# An antibody Fv against the strand edges and loops of a Chlorobiaceae acyloxyacyl hydrolase

This site on acyloxyacyl hydrolase from Chlorobiaceae posed a mixed chemical problem. Small aliphatic side chains and prolines offered shallow surfaces to pack against, while backbone groups and charged residues among them needed polar partners to replace any water displaced. Nothing was measured: every structure and effect described here was computed.

Target sequence: MKKKFLRFFTTLLFVCSFIPGKLNAAPTATHDGVYLDEIAIGSGYAWGHLKFSEADYNAVPIFARFGFNMNSVFGMKESKSTLQLALEPFCNPVTEPDSGVETGLNVFIRYLQPVAPSVKLVGEIGSGPMYLSINSAEQGKAGFNFLNQFGLGAQVAVSPKSAITVGYRFRHLSNAGTSEPNRGINSNAVVVSYSLLY

Starting Fv: VH: QVQLQQPGAELVKPGASVRLSCKASGYTFTLYNMYWVRQRPGQGLQSIGGIDPSNGITNFNERFKTKATLTVDKSSSIAYLQLNSLTSEDSAVYYCTRTNTPNYELGFAYWGQGTLVTVSA VL: DIQMTQTTSSLSASLGDRVTISCRASQDIFNFLNWYQQKPDGTVKLLIYYTNELQSGVSSRFSGSGSGTDYSLTIKNLEQEDIATYFCQQMLTYSSTFGGGTKLEIK

Modelled complex:
């Protein structure tokens, strides 16, 4: 497990280092095509209630975000709003009902709408493969799952090239019927991230 | 090179309207809000409001909501400030200005030379 | 609207001096505070944005500080070219506002 996780993380870092369009922070309109516009690190707190075991489900989100501006693909090159495809690798300690981890990669579609000179509202929806290391009545033995999320938040500038995002995420953990049981684990999260903007 | 070009002066009669222009060049016009700032003789700077050229949405400081109208011509990269029902209190220099960065609007780094509006019978 | 107050309307100082200009907001503006210089000819120049970020091309003799409602601009080693009026501006909201200005004169 640890060696496979290290190889996955090392491969992800290697792939990210070859992403084209890695430039200085520049106006959205000066970039052609898809380009990296955000690198972030974030954490938070997730809480829920297991509906069959009737226990708490608590975790600590810990993630990075690699955001790619998709404006050119959707005819939005002349817009100050951003349509973003984001890759969020995560490794979230689980603290209830048992000690464990949620680890994997989420892909989000994120929409950022300016509402003040220093503030953008964020809407996001995402999914991706993950490993849940605990057993539960809801999801059975430790194993493969998907972490599905949608959220709302605000990104607030804290310098010309950096921002803090505070948001809420609803989380639905499920294996999409790939094994039994598959009752689902729902949770709420508050997340905070610090971003470098490009 | 970012440039904001404004006519030097306008002379208008009380009760009339005037439309001030600001020609933008050297950047993608629709990606930045355009702002307008007034300065009466011997007085400080007063922000009037701004406009998003991509969609025409405006914001105004309260005291200018009924006095001013902001519009743009996207095809020519010109922003307009229209001042209505002019009085001698509207005699001032009017600047157009734009922010220094595209991600967030943190400061007005690019200024037109200003248009002197004189309201005289 | 958020009111910006510069209680000192004018200052006199000598060449080489260090001067500090104060600005107060009517509410917390979370460091979204800018400083501008207006020369006697009417030319306006951004000096500092986001409390302490120096605008490109501006002398490092200018610096800014503050938080919450209280902010200041510091000019060190005062030079003749610093004769101007200095304005603070909050830009937390699109309905931004300027302080009344502080005119700097050199003795």
């Amino acid at each position: 497990m640890k060696k496979k996780f290290l190889r996955f993380f090392t491969t992800l870092l290697f792939v990210c280092s070859f992403i084209p369009g890695k430039l200085n922070a520049a106006p959205t309109a000066t970039h052609d095509g898809v380009y990296l516009d955000e690198i972030a690190i974030g954490s938070g707190y997730a809480w829920g209630h297991l509906k069959f075991s009737e226990a708490d489900y608590n975790a600590v989100p810990i993630f990075a975000r690699f955001g790619f501006n998709m404006n050119s693909v959707f005819g939005m090159k002349e817009s100050k709003s951003t349509l973003q495809l984001a890759l969020e690798p995560f490794c979230n300690p689980v603290t209830e009902p048992d000690s464990g981890v949620e680890t994997g990669l989420n892909v989000f579609i994120r929409y950022l709408q300016p509402v003040a000179p220093s503030v953008k509202l964020v809407g996001e929806i995402g999914s991706g493969p993950m490993y849940l290391s605990i057993n539960s009545a809801e999801q059975g033995k430790a194993g493969f799952n998907f972490l599905n999320q949608f959220g709302l938040g605000a990104q607030v500038a804290v310098s010309p090239k950096s921002a803090i995002t505070v948001g809420y995420r609803f989380r639905h953990l499920s294996n999409a019927g790939t094994s039994e049981p598959n009752r689902g684990i729902n949770s709420n999260a508050v997340v905070v991230s610090y971003s470098l903007l490009y | 090179q970012v440039q904001l070009q404004q006519p030097g002066a306008e002379l208008v009669k009380p009760g009339a309207s005037v439309r001030l222009s600001c020609k933008a060049s050297g950047y993608t016009f629709t990606l930045y809000n355009m702002y307008w700032v007034r300065q009466r003789p011997g007085q400080g700077l007063q922000s009037i409001g701004g406009i998003d050229p991509s969609n025409g949405i405006t914001n105004f400081n309260e005291r200018f909501k009924t006095k001013a109208t902001l519009t743009v011509d996207k095809s020519s990269s010109i922003a307009y400030l229209q001042l209505n029902s002019l009085t001698s209190e509207d005699s001032a220099v009017y600047y157009c200005t734009r922010t220094n960065t595209p991600n967030y609007e943190l400061g007005f780094a690019y200024w037109g030379q200003g248009t002197l509006v004189t309201v005289s019978a | 609207d958020i009111q910006m107050t510069q209680t000192t309307s004018s200052l006199s100082a000598s060449l080489g001096d260090r001067v500090t200009i104060s600005c107060r907001a009517s509410q917390d503006i979370f460091n979204f505070l800018n400083w501008y210089q207006q020369k006697p000819d009417g030319t306006v120049k951004l000096l500092i944005y986001y409390t302490n970020e120096l605008q490109s091309g501006v002398s490092s003799r200018f610096s800014g500080s503050g938080s919450g409602t209280d902010y200041s601009l510091t000019i060190k080693n005062l030079e003749q070219e610093d004769i101007a009026t200095y304005f603070c501006q909050q830009m937390l909201t699109y309905s931004s506002t300027f302080g009344g200005g502080t005119k700097l004169e050199i003795k």

Residues are numbered sequentially along each chain, not by an antibody scheme. The starting Fv was the first running best.

## Step 1: heavy Y104V and light Y49L

Heavy Y104, in CDR-H3, lay against target S118, V119, K120, Q155, A157 and L197 and hydrogen-bonded to Q155. Framework residue light Y49 rested on target P160. Predicted binding was reduced, and both mutations were dropped. Valine reached only target A157, and leucine made no lasting contact. Losing the broad heavy-chain ring and its hydroxyl probably mattered most, although the mutations were not separated.

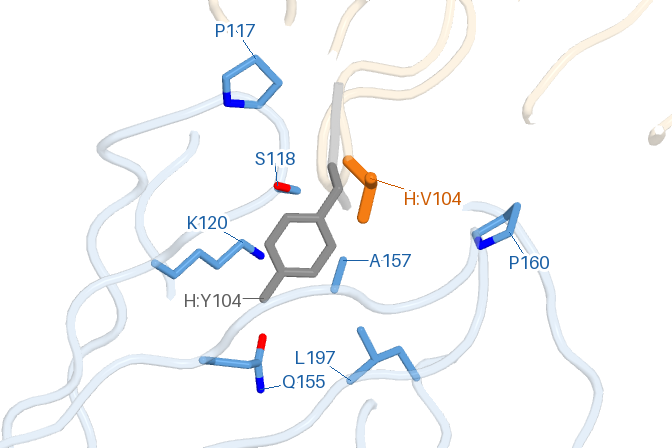
Heavy Y104V near target K120, Q155, A157 and L197, with the old side chain gray, the new one orange and target residues blue. In every panel, a dashed line is a polar contact in that particular model; the text goes by what most predictions agree on, which may be fewer bonds.

## Step 2: heavy L31I/D52Y and light Y94N

Heavy L31 touched target A29 and E78, heavy D52 formed a salt bridge with target K80, and light Y94 covered target V115, A116 and P117. The predicted loss was large, and the start was retained. No reliable pose emerged, but removing both a charge partner and an aromatic surface could explain the result.

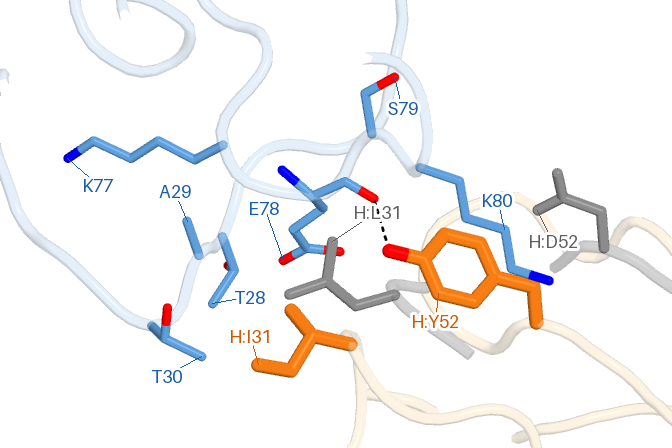
Heavy L31I/D52Y beside target A29, E78 and K80.

## Step 3: heavy N33D and light Y94N

Heavy N33, in CDR-H1, hydrogen-bonded to target K80, while light Y94 lay over target V115 to P117. This pair was predicted to bind far worse and was discarded. The Fv could not be placed with confidence. Asparagine would cover that nonpolar stretch poorly, though the aspartate may share the blame.

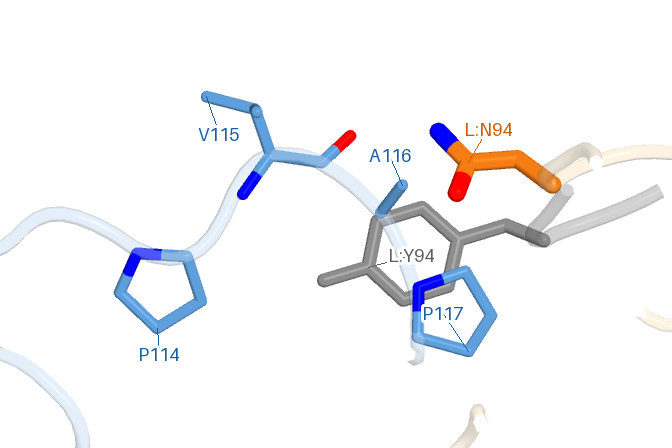
Light Y94N near target P114 to P117, with the variant laid onto the earlier design's pose.

## Step 4: heavy N33D/L106P

The same partner of target K80, heavy N33, was changed alongside heavy L106, which touched target P160. The mutations were predicted to destabilize the complex greatly, and neither was kept. The pose was again uncertain. Proline may have distorted CDR-H3, and a carboxylate added near heavy D52 could have cost more than the lysine repaid.

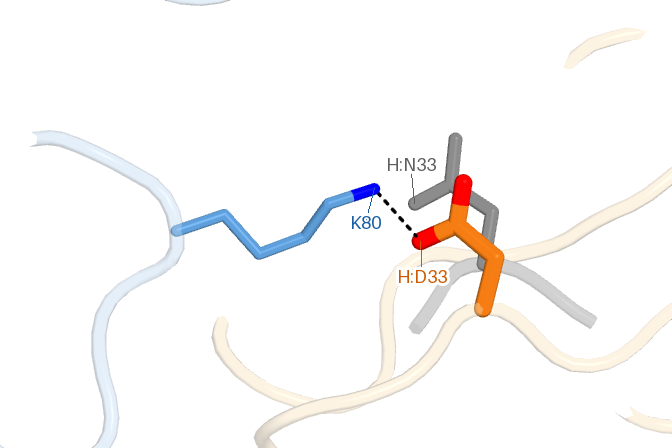
Heavy N33D with target K80.

## Step 5: heavy E105V and light Y50V/E53W

Heavy E105 packed against target P117 and made a backbone-to-backbone hydrogen bond with it. In CDR-L2, light Y50 bonded to the target V158 backbone and light E53 touched target P160. Predicted binding was essentially unchanged, so the start stood. Heavy V105 preserved the backbone bond. Light V50 only grazed target V158, but light W53 took over that hydrogen bond and lay against target S159 and P160, apparently compensating.

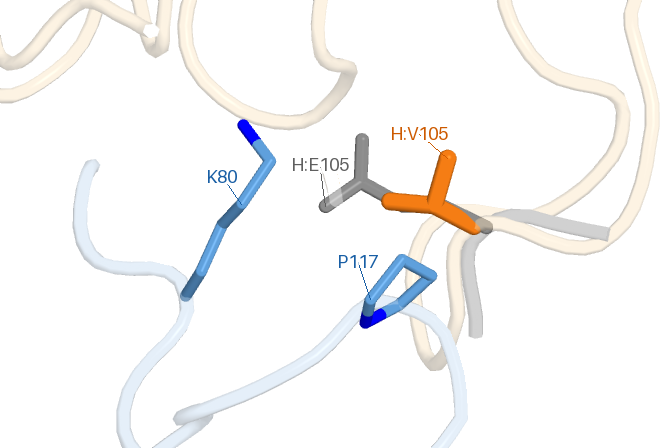
Heavy E105V beside target K80 and P117.

## Step 6: heavy N103Y/Y104Q/L106I

All these residues sat in CDR-H3: heavy N103 bonded through its backbone to target K120, heavy Y104 spanned the patch around target Q155, and heavy L106 met target P160. A large predicted loss ruled the variant out. No dependable pose was found; plausibly, glutamine could not replace the ring's packing.

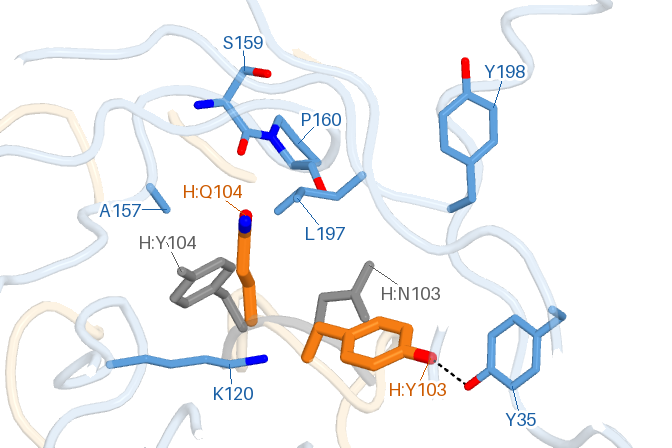
Heavy Y104Q/N103Y near target K120, A157, L197 and Y198.

## Step 7: heavy N103Y and light Y49F

Heavy N103 contributed its backbone bond to target K120, and light Y49 its contact with target P160. Predicted binding held level, and the running best did not change. Heavy Y103 kept that bond, reached target P27, L197 and Y198, and bonded to the Y198 backbone. Light F49 still met the proline, while heavy Y104 lost its bond to the target Q155 backbone. The added contacts brought no net benefit, but their tolerance suggested that heavy N103Y was not the main problem in step 6.

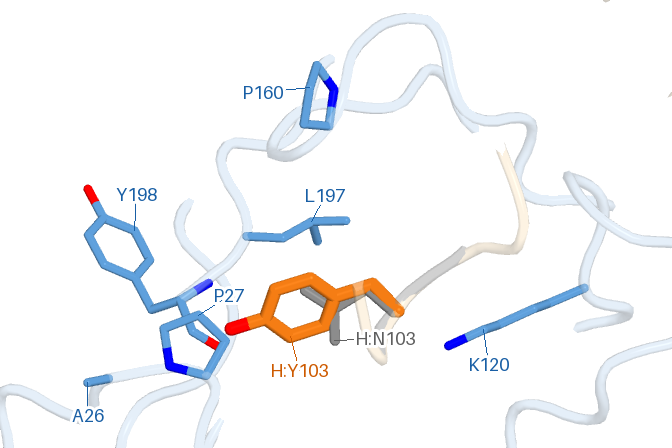
Heavy N103Y near target P27, K120, L197 and Y198.

## Step 8: heavy Y104L and light T93I

Heavy Y104 packed broadly and bonded to target Q155, whereas light T93, in CDR-L3, only brushed target P117. The variant was predicted to bind much worse and was set aside. With no trustworthy pose, the cause remained unclear, though the missing tyrosine was the likelier one.

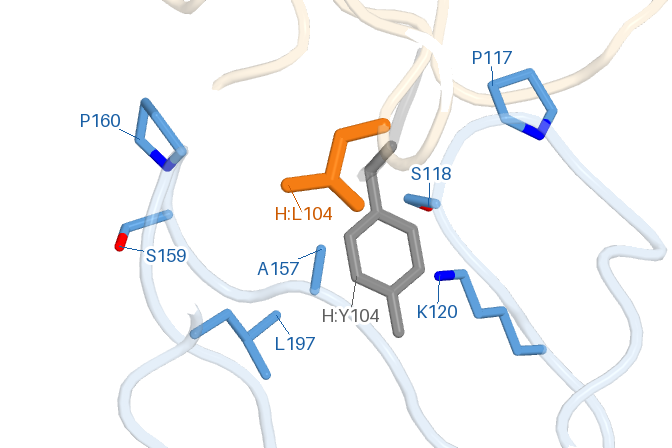
Heavy Y104L near target S118, K120, A157 and L197.

## Step 9: light Y49I/Y50Q

Light Y49 lay on target P160, and light Y50 touched target V158 and S159 while bonding to the V158 backbone. Predicted binding was improved, making this the running best. Isoleucine kept the proline contact, and glutamine bonded to the backbones of target A157 and S159 while packing against V158. An amide can both donate and accept hydrogen bonds, which probably suited this exposed backbone, though neither mutation was tested alone. Light Y94 also gained a bond to the target A116 backbone, and heavy Y104 lost its bond to the target Q155 backbone.

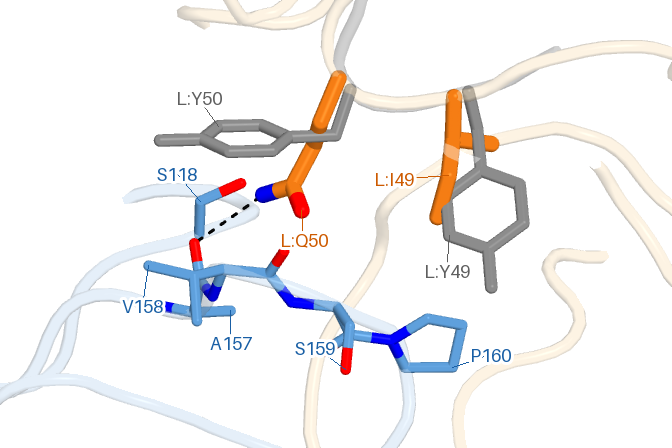
Light Y50Q/Y49I along target A157 to P160, with the old binder laid onto the new pose.

## Step 10: heavy P102S and light L92T

Heavy P102 had no persistent target contact, and light L92 skimmed target A116 and P117. There was no clear predicted gain or loss, and neither was carried forward. Serine just reached target T28 and threonine skimmed the same residues as leucine had, consistent with both positions being peripheral.

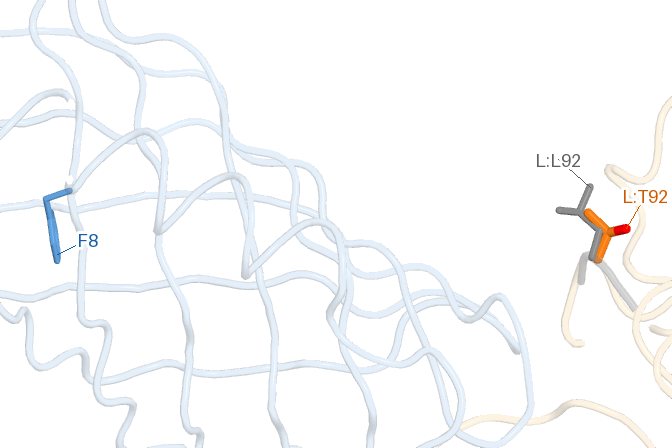
Light L92T with target F8.

## Step 11: heavy Y32F/T58S/Y104L

Heavy Y32 grazed target K80, heavy T58 made no regular contact, and heavy Y104 still packed broadly and bonded to target Q155. Predicted binding was sharply reduced, so the step 9 design remained. Leucine touched target S118, A157 and L197 but lost V119, K120 and Q155. The other mutations left their contacts as they were, pointing to the tyrosine's reach and hydroxyl as the likely missing features.

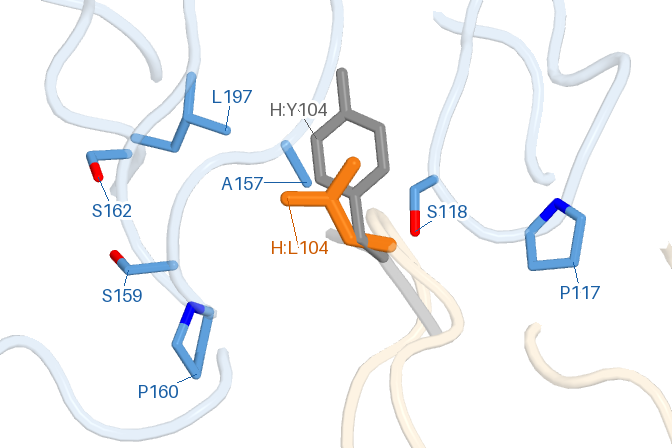
Heavy Y104L beside target S118, A157 and L197.

## Step 12: heavy E105Y and light F30Y/N31H

Heavy E105 packed and backbone-bonded at target P117; light F30 and N31, in CDR-L1, had no stable target contacts. These mutations were predicted to destabilize the complex severely and were dropped. No convincing pose resulted. Tyrosine may have been too bulky where valine had fitted, but altered CDR-L1 packing could not be excluded.

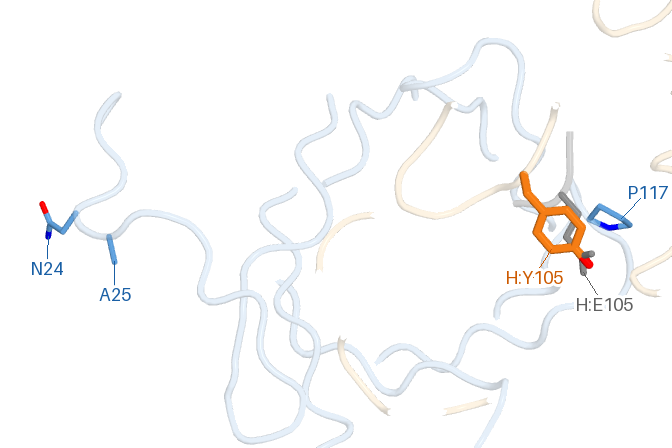
Heavy E105Y with target N24, A25 and P117.

## Step 13: heavy Y35Q/S54A

Heavy Y35 did not consistently reach the target, and heavy S54, in CDR-H2, lightly touched target E78 and K80. Predicted binding stayed about the same, as did the running best. Glutamine remained out of contact and alanine settled against target E78, suggesting that the serine hydroxyl contributed little in this design.

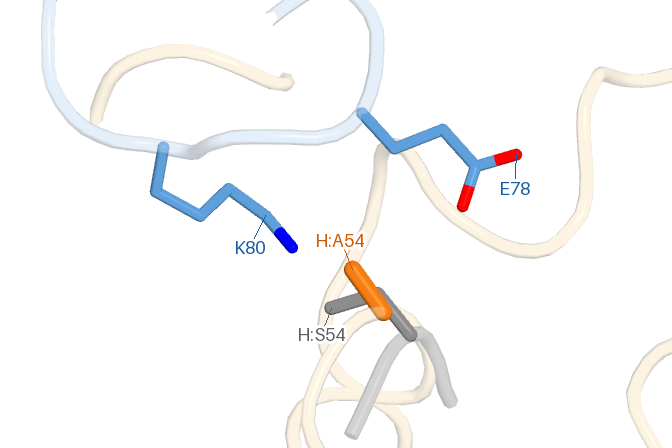
Heavy S54A beside target E78 and K80.

## Step 14: heavy L31Y/N33S

By now heavy L31 touched target A29, and heavy N33 made only glancing contact with target K80. The pair gave a predicted gain and became the running best. Tyrosine packed against target H31 and serine hydrogen-bonded to target K80, although heavy T30 lost its backbone bond to that lysine. Either the aromatic contact or the new bond could have been responsible.

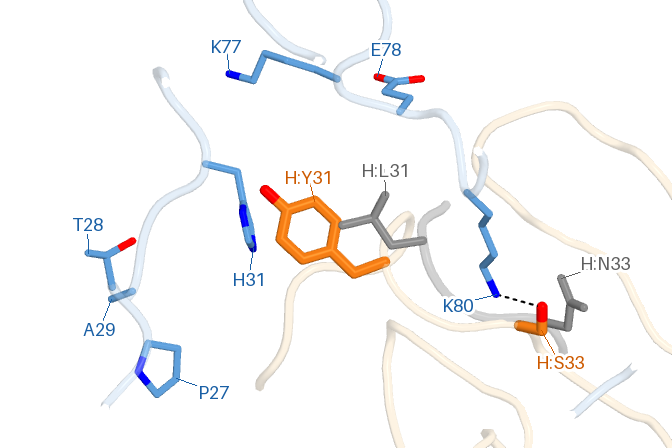
Heavy L31Y/N33S near target A29, H31, E78 and K80.

## Step 15: heavy S33N/E105D and light M91L

Heavy S33 bonded to target K80. Heavy E105 formed a salt bridge with the same lysine besides holding target P117, which light M91 only grazed. The variant was predicted to bind better and took over as the running best. Light L91 packed against target P117, and heavy D105 kept its contacts there but lost the salt bridge. The restored heavy N33 merely brushed target K80, while heavy T30 regained its backbone bond. Closer packing around the proline may have outweighed the lost polar contacts.

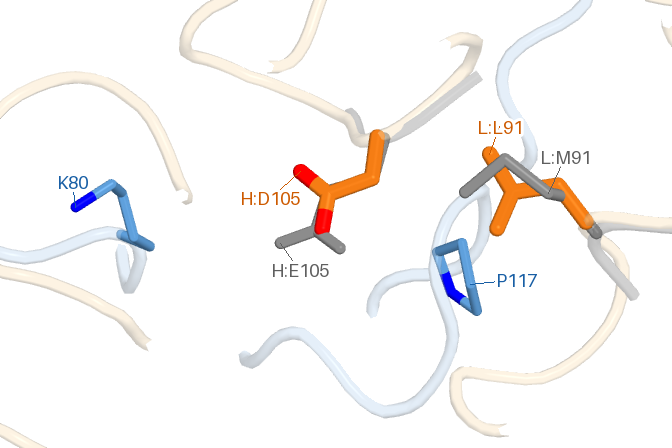
Heavy E105D and light M91L with target K80 and P117.

## Step 16: heavy D52N/S54D and light I49V

Heavy D52 paired with target K80, heavy S54 now bonded to the target E78 backbone, and light I49 touched target P160. The outcome was a predicted loss, and the mutations were rejected. Valine kept the proline contact, but asparagine lost the salt bridge, and aspartate lay against target E78 without the hydrogen bond. Heavy T30 also lost its bond to target K80. Moving a negative charge from beside a lysine to beside a glutamate was the likely cost.

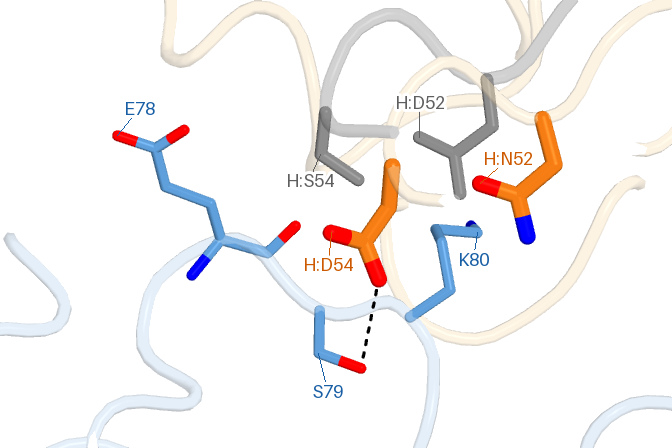
Heavy S54D/D52N beside target E78, S79 and K80.

## The final design and what the target wants

The best overall was the step 15 design, carrying heavy L31Y/E105D and light Y49I/Y50Q/M91L. It was predicted to bind far better than the start, with a confidently modelled interface.

Final Fv: VH: QVQLQQPGAELVKPGASVRLSCKASGYTFTYYNMYWVRQRPGQGLQSIGGIDPSNGITNFNERFKTKATLTVDKSSSIAYLQLNSLTSEDSAVYYCTRTNTPNYDLGFAYWGQGTLVTVSA VL: DIQMTQTTSSLSASLGDRVTISCRASQDIFNFLNWYQQKPDGTVKLLIIQTNELQSGVSSRFSGSGSGTDYSLTIKNLEQEDIATYFCQQLLTYSSTFGGGTKLEIK

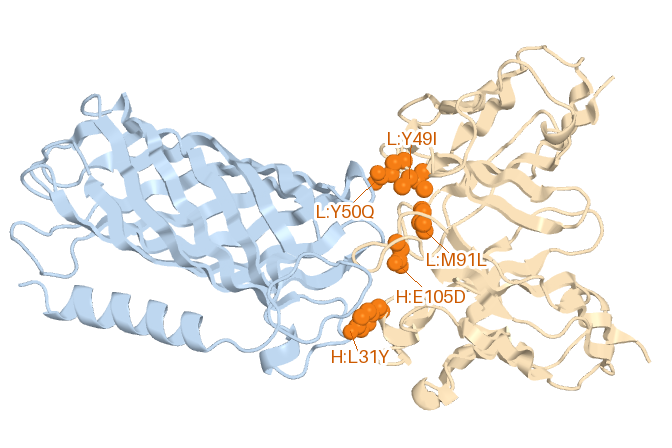
The whole final complex, with the target pale blue, the binder pale orange and side chains that differ from the start as orange spheres.

The predictions favored tyrosine at heavy 104, spanning target S118 to K120, A157 and L197 and bonding to Q155. Every variant replacing it was predicted to bind worse, although each also carried other mutations. Beside it, heavy 103 and 105 bonded to target K120 and P117 through their backbones and tolerated some side-chain variation.

Around target P117, the favored arrangement was leucine at light 91, tyrosine at light 94 and a compact residue at heavy 105. Along target A157 to P160, it was an amide at light 50 for the backbone, with hydrophobic residues at light 49 and heavy 106 for the proline. Target K80 was best met by aspartate at heavy 52, E78 by a small neutral residue at heavy 54, and H31 by tyrosine at heavy 31.

On evidence from combined mutations, the predictions argued against shrinking heavy Y104 or light Y94, removing the charge at heavy 52, placing aspartate at heavy 33 or 54, and putting tyrosine at heavy 105 or proline at heavy 106.